The ParB/Sulfiredoxin domain-containing protein from Bacillota poses a problem of mixed chemistry. Across the helices and loops of this site, acids and bases lie among aromatic rings and a methionine, so a binder has to cover greasy surface without stranding charges. Our binder is a nanobody. Every structure and binding outcome here is a prediction, with no measurement behind it.

Target: MRVQQVDIEEIIFIKKDYRKSMYESIKRIGLSFPIKVVIEDGKYYCQDGHKRLSAIMDMKEEEIYFKRRKINIIVMNNGNSRSNDCWRSKNMH

Starting nanobody: QLQLVESGGGLVQAGGSMRLSCAASRNITDLLTGWHRQAPGKQRELVAKIPSYFTIYADSVKGRFTISRDNTKNTVYLQMNSLKVEDTAVYYCAAFEASSFTRYWGQGTQVTVSS

Folding the sequences together gives this model.
């Protein structure tokens, strides 16, 4: 699997609550691990990393956002054309 | 479409207190809400925001200002205590809707702190 970089605004994810410590850590040093996504109809769907993406999107009014909006991702195999429906079910917790 | 209407600004003596309110035209539970300010000749700056269930403050206002939100009233508040002349600015309510990448601003309310 290959790590690539995309803009956070190209990733579809679910807004989730997260701790202040995650916000401050990402602001200071960025992401430690790539966000796992699947591709469906040419769009990136977050499979793991919703909280981290939520924190970065909440930085949009800050200058650091310009640097943090560039997201390292790993594209996972979805194996089936119906993975978008499964994605929503798994991520609506 | 979201409309934000600020109220509560005005003239206050240094050391005084003031409470700003921001009424939203619809539910704000899932929005990033906060307050910004712009002093004459300066860039607009973040004052306080509620990124999740916690608060973030600019260093210049920590310990003096408190942001809060009442989702049942679709209202965001800024309690400002121990006001200083350097707090003089136009204060803007802001909301960000991640699903549409849309930022909403109120028209602003003037806060003037006299010595």
């Amino acid at each position: 699997m290959r790590v690539q970089q995309v803009d956070i605004e190209e990733i579809i994810f679910i807004k989730k609550d997260y701790r202040k410590s995650m916000y401050e850590s990402i602001k200071r040093i960025g992401l430690s691990f790539p966000i796992k996504v699947v591709i469906e109809d040419g769009k990136y769907y977050c499979q793991d990393g919703h909280k981290r993406l939520s924190a970065i999107m909440d930085m949009k009014e800050e200058e650091i956002y310009f640097k943090r909006r560039k997201i390292n991702i790993i594209v996972m195999n979805n194996g089936n054309s119906r993975s978008n429906d499964c994605w929503r079910s798994k991520n609506m917790h | 479409q979201l409309q934000l209407v600020e109220s509560g600004g005005g003239l206050v003596q240094a050391g005084g207190s003031m409470r700003l309110s921001c009424a939203a035209s619809r539910n704000i539970t899932d929005l990033l809400t906060g307050w910004h300010r712009q002093a004459p000749g300066k860039q607009r700056e973040l004052v306080a925001k509620i990124p999740s269930y916690f608060t973030i403050y600019a260093d210049s206002v920590k310990g003096r200002f408190t942001i809060s939100r009442d989702n049942t009233k679709n209202t965001v508040y800024l309690q400002m205590n121990s006001l200083k002349v350097e707090d003089t600015a136009v204060y803007y309510c802001a909301a960000f809707e991640a699903s549409s990448f849309t930022r909403y601003w109120g028209q602003g309310t003037q806060v003037t702190v006299s010595s």

Numbering runs sequentially along each chain, without an antibody scheme. Initially, CDR2 lies along the target's D17 to Y23 stretch, CDR1 meets its D58, and CDR3 reaches its E9, M57, K60 and E61. Each round modifies the parent, the best design so far.

## Round 1: position 32

The binder is changed by L to K at position 32, and predicted binding suffers badly. This CDR1 leucine rests against target D58. Lysine might seem a natural partner for that acid, but the variant cannot be placed reliably.

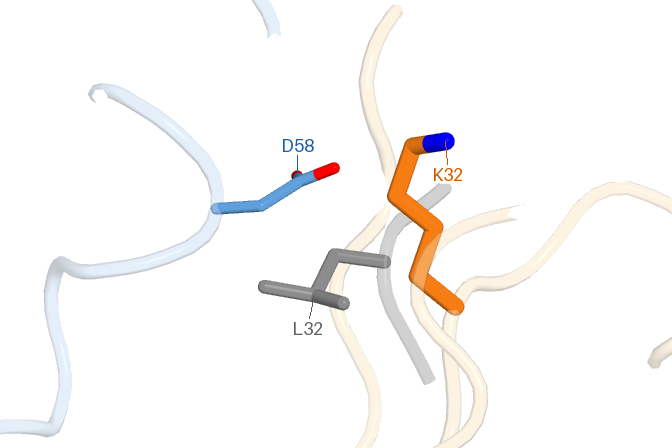
L to K at position 32, with the old side chain gray, the new one orange and target D58 blue. The close-ups each come from a single predicted structure, whose polar contacts are dashed; the text counts only contacts that most of the models share.

## Round 2: position 103

Replacing R with Y at position 103 stabilizes the modelled complex and is carried forward. A salt bridge to target E61 gives way to packing against target K60. Perhaps the ion pair barely repaid the cost of shedding water.

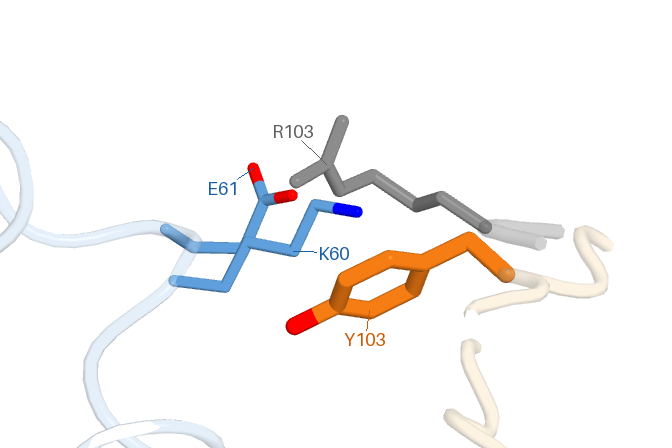
R to Y at position 103, beside target K60 and E61.

## Round 3: position 101

F to N at position 101 pushes predicted binding upward, giving a new parent. Asparagine keeps the ring's contacts with target E9 and M57 while hydrogen bonding to E9 and K60, so an amide probably suits these charged neighbours better. The backbone of binder D30 also gains a hydrogen bond to target K15.

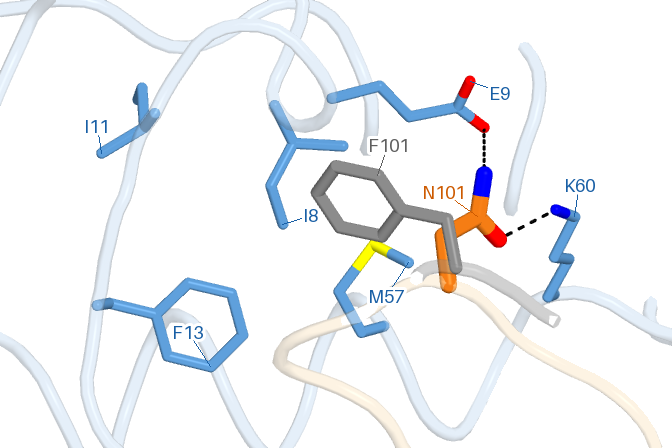
F to N at position 101, among target E9, M57 and K60.

## Round 4: positions 52 and 54

Compared with the parent, a binder carrying S to K at position 52 and F to W at position 54 shows a large loss of predicted affinity. The serine bonds to target D17 and Y18, and the phenylalanine contacts target Y18, R19, K20 and Y23. No dependable pose emerges with the bulkier pair, and either could be responsible.

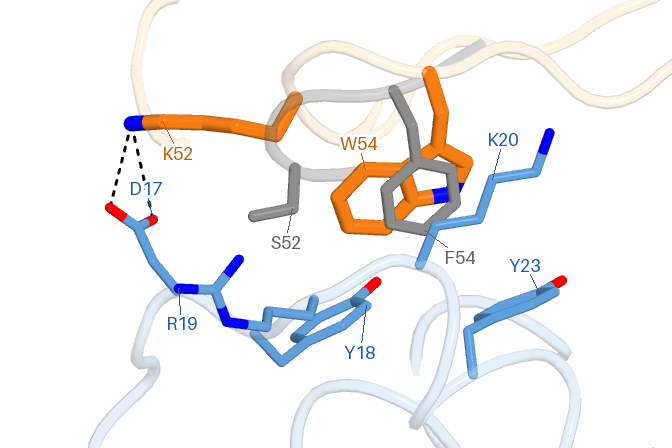
S to K at 52 and F to W at 54, near target D17, Y18 and Y23.

## Round 5: position 32

With the parent as baseline, L to V at position 32 sharply lowers computed affinity. Valine still touches target D58, but binder D30 loses its bond to target K15. A shorter, beta-branched residue may shift CDR1, though the contacts hardly explain so large a drop.

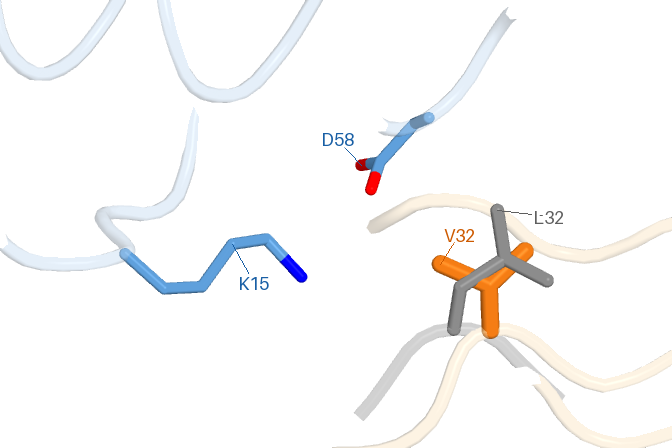
L to V at position 32, with target K15 and D58.

## Round 6: positions 53 and 101

Y to K at position 53 with N to Y at position 101 is worth a look, because it impairs predicted binding. Lysine trades a hydrogen bond to target D17 for a salt bridge, while the new tyrosine forfeits the bonds to target E9 and K60. That echoes round 3, without isolating either replacement.

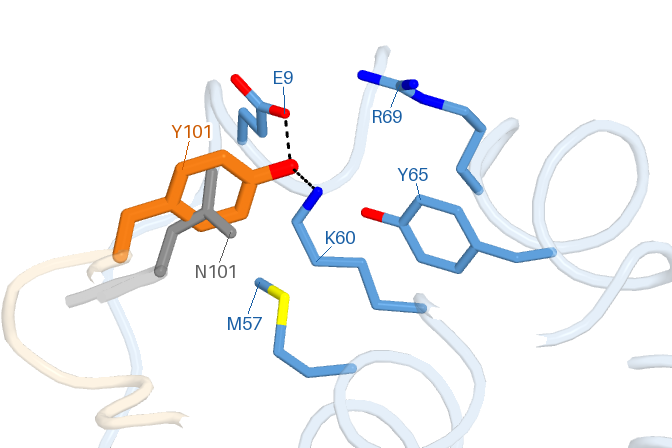
N to Y at position 101, facing target E9, M57 and K60.

## Round 7: positions 52 and 55

The binder takes S to K at position 52 and T to E at position 55, and severe impairment is predicted. Lysine pairs with target D17 but gives up serine's hydrogen bonds to D17 and the Y18 backbone. The glutamate's backbone bonds to target K20, yet the new links apparently cannot compensate.

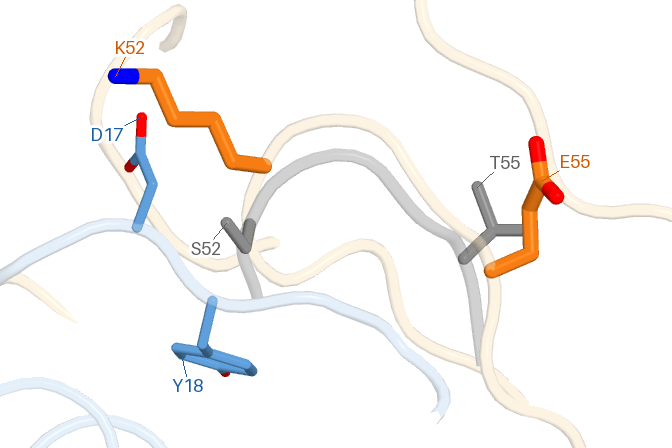
S to K at 52 and T to E at 55, with target D17 and Y18.

## Round 8: position 99

S to F at position 99 destabilizes the modelled complex. Serine lies against target F13, whereas phenylalanine finds no lasting contact, suggesting that the ring cannot settle here despite an aromatic neighbour.

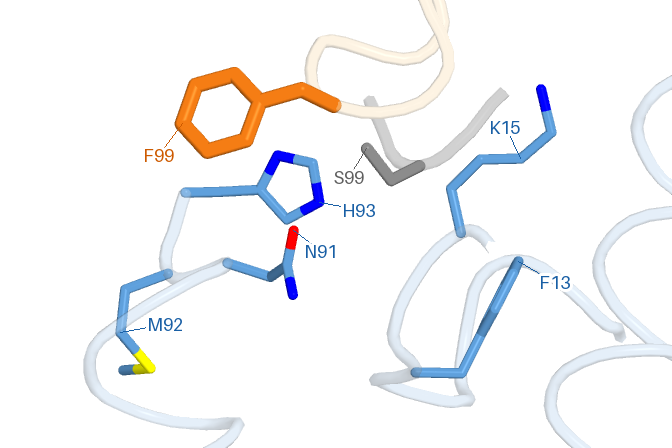
S to F at position 99, with target F13 and K15.

## Round 9: position 54

F to V at position 54 drives predicted binding steeply downward, leaving no trustworthy pose. Valine is probably too short to span the surface that phenylalanine covers between target Y18 and Y23.

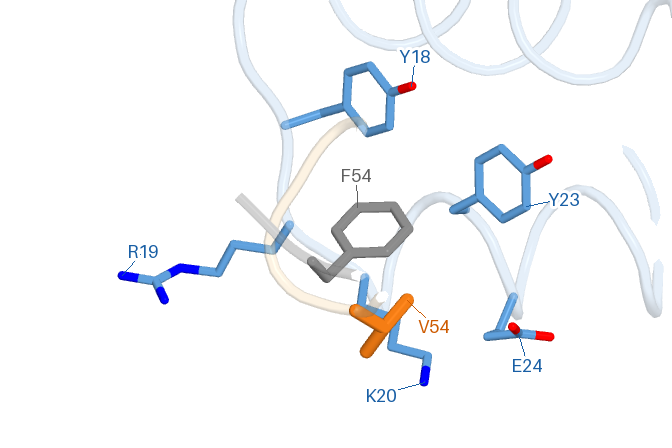
F to V at position 54, overlaid on the parent's pose beside target Y18, R19, K20 and Y23.

## Round 10: position 98

Against the parent, A to F at position 98 shows little change in expected affinity. Alanine touches only target M57, and the ring adds F13, K15, M92 and H93. Binder N101 loses packing and D30 its hydrogen bond, which may cancel the gain. The parent stays.

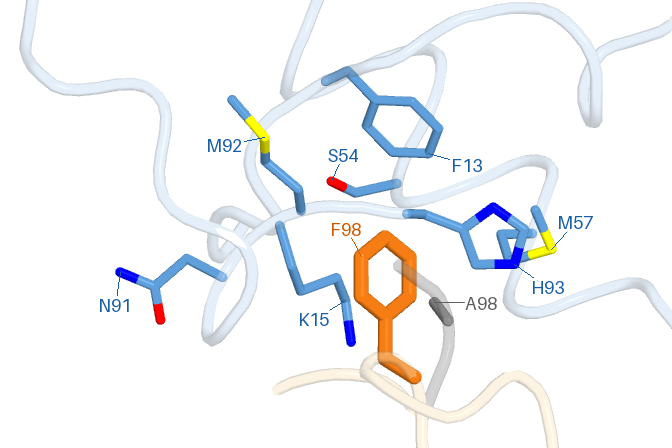
A to F at position 98, among target F13, K15, M57 and H93.

## Round 11: positions 49 and 101

Together, K to Y at position 49 and N to T at position 101 greatly lower predicted affinity. The parent's lysine bonds to target Y23 and the D58 backbone and pairs with E62, a network tyrosine is unlikely to reproduce. The asparagine goes too, and without a credible pose the blame cannot be divided.

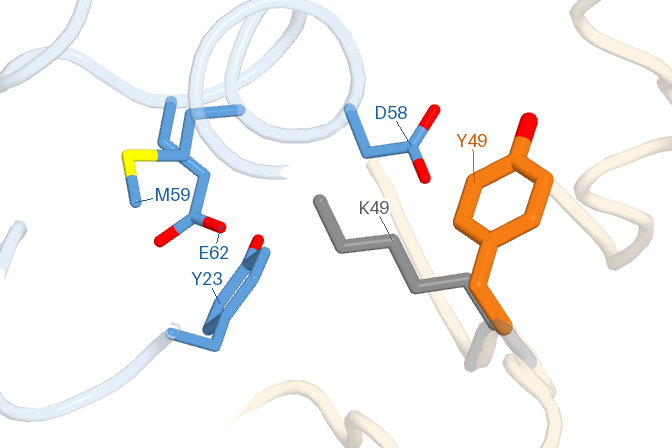
K to Y at position 49, overlaid on the parent's pose near target Y23, D58 and E62.

## Round 12: positions 32 and 51

L to I at position 32 with P to M at position 51 deserves attention, because it badly impairs modelled binding. Both keep their target neighbours, but binder S52 loses its hydrogen bonds to target D17 and Y18. Removing proline may loosen CDR2, although beta-branching at 32 is also suspect.

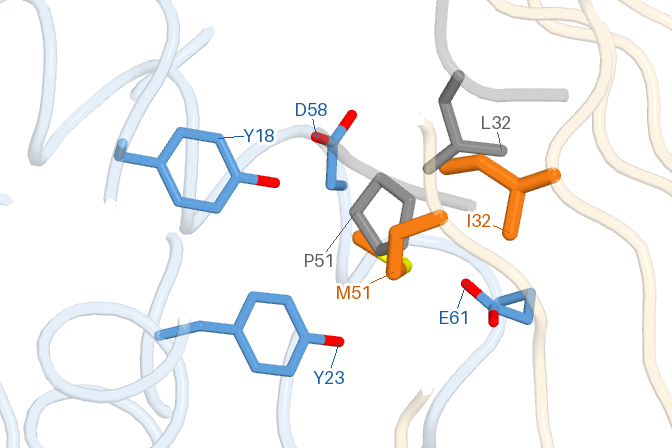
L to I at 32 and P to M at 51, with target Y18, Y23 and D58.

## Round 13: position 98

The binder receives A to M at position 98, with essentially no net effect on predicted binding, so alanine stays. Methionine reaches target F13, K15, S54 and H93 as well as M57, while binder P51 and N101 lose packing. Again, contact seems merely redistributed.

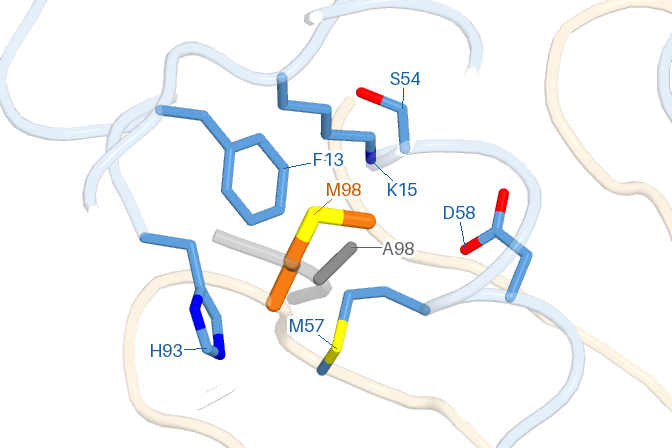
A to M at position 98, among target F13, K15, M57 and H93.

## Round 14: positions 52 and 96

S to A at position 52 plus F to W at position 96 strongly destabilizes the computed complex. Tryptophan retains target M57 and K60 as neighbours. Alanine loses serine's hydrogen bonds, and binder Y53 loses its own to target D17. This points toward CDR2 without clearing the tryptophan.

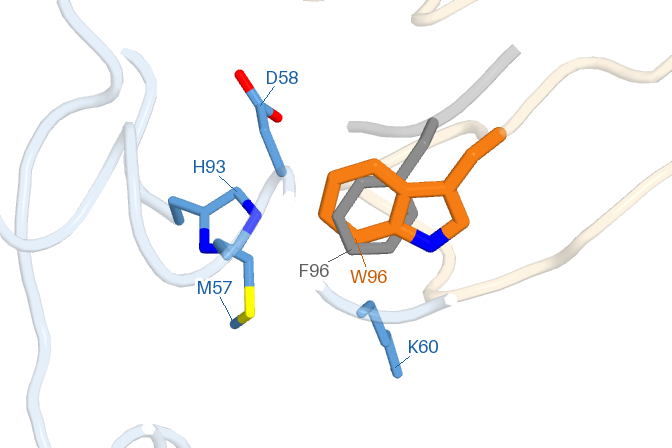
F to W at position 96, against target M57 and K60.

## Round 15: positions 53 and 99

Y to S at position 53 with S to T at position 99 pushes predicted binding upward, and both are kept. Residue 53 lets go of target D17 and only grazes Y18, while threonine extends the contact at 99 from target F13 to I14 and K15. The added methyl plausibly helps, but neither replacement is tested alone.

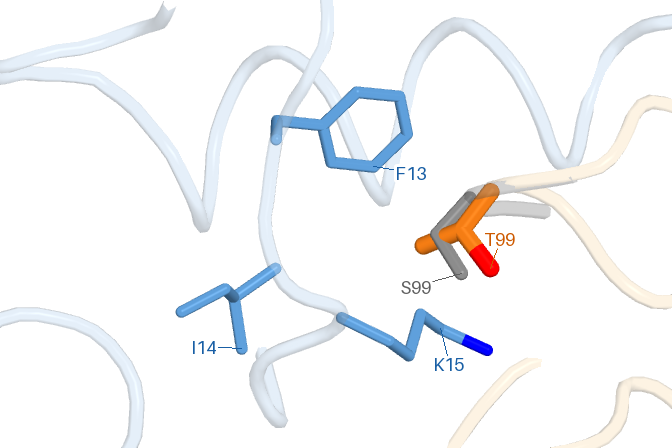
S to T at position 99, along target F13, I14 and K15.

## Round 16: positions 29 and 32

Relative to the new parent, T to S at position 29 with L to V at position 32 shows a loss of predicted affinity. Neither residue at 29 holds a target contact. Valine still meets target D58, but the backbone of binder P51 loses its bond to target Y18. Round 5 makes valine the likelier cause.

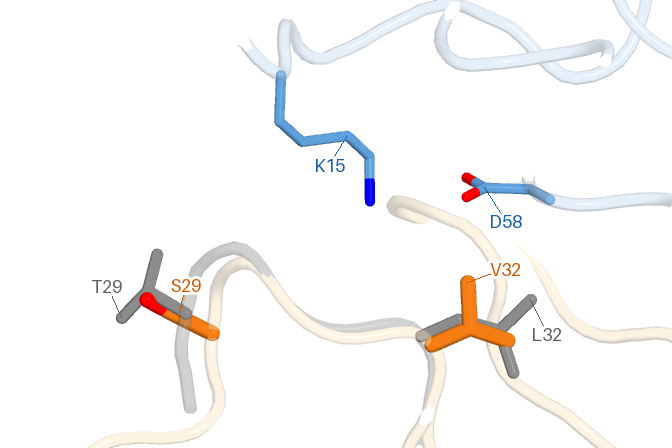
T to S at 29 and L to V at 32, with target K15 and D58.

## Round 17: position 96

F to R at position 96 lowers expected affinity from the parent's level. The ring lies across target M57, D58 and K60. Arginine bonds to the M57 backbone and pairs with target E61, but brings positive charge close to K60. Binder D30, P51 and S52 also lose hydrogen bonds, suggesting a wider shift.

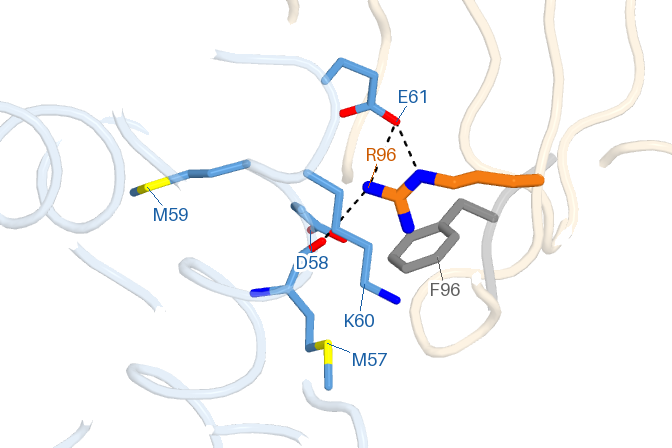
F to R at position 96, near target M57, K60 and E61.

## Round 18: position 52

S to T at position 52 is worth a look, because it scarcely moves predicted binding. Threonine preserves the bonds to target D17 and the Y18 backbone, presumably because it keeps a hydroxyl. The parent retains serine.

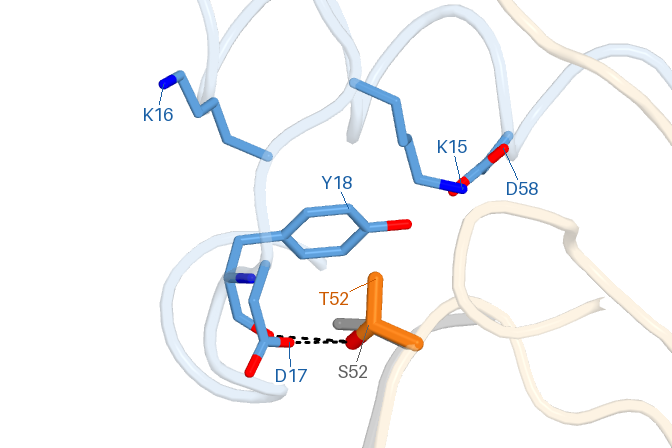
S to T at position 52, beside target D17 and Y18.

## Round 19: position 54

The binder is changed by F to Y at position 54, and predicted binding falls heavily. The added hydroxyl may be crowded or poorly solvated where the ring meets target Y18, R19, K20 and Y23, but there is no reliable pose to check this against.

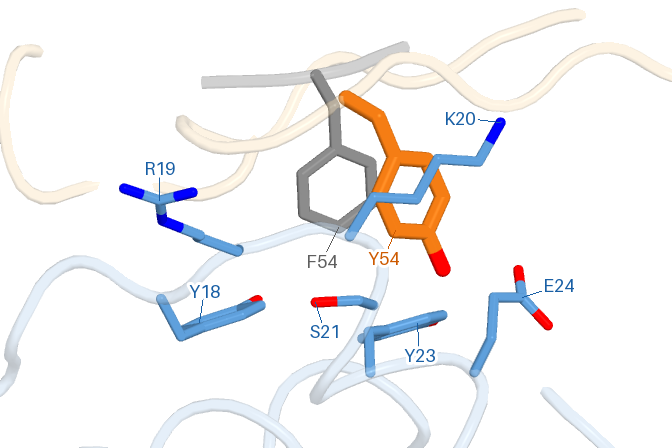
F to Y at position 54, overlaid on the parent's pose by target Y18, K20 and Y23.

## What this target wants

The best design comes from round 15 and is predicted to bind far better than the start. It carries Y to S at 53, S to T at 99, F to N at 101 and R to Y at 103, and its interface is modelled with confidence.

Final nanobody: QLQLVESGGGLVQAGGSMRLSCAASRNITDLLTGWHRQAPGKQRELVAKIPSSFTIYADSVKGRFTISRDNTKNTVYLQMNSLKVEDTAVYYCAAFEATSNTYYWGQGTQVTVSS

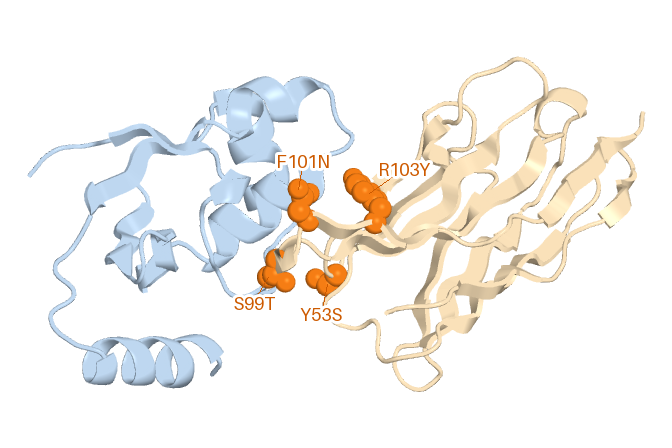
The final complex, with the target pale blue, the binder pale orange and the replaced side chains as orange spheres.

In CDR2, the predictions favor a small hydroxyl residue at 52 for target D17 and Y18, and phenylalanine at 54 between target Y18 and Y23. Binder K49 and P51 look worth keeping, though each is replaced only in a pair. In CDR1, they favor leucine at 32 against target D58.

In CDR3, they favor phenylalanine at 96 over target M57 and K60, an amide at 101 bonding to target E9 and K60, and tyrosine at 103, which ends up against target E61. Threonine at 99 along the target's F13 loop is favored together with serine at 53.

They discourage valine or tyrosine at 54, lysine or beta-branching at 32, and phenylalanine at 99, while extra bulk at 98 buys nothing. Above all, a nearby acid is not reason enough to add positive charge: every variant that introduces lysine or arginine is predicted to bind worse.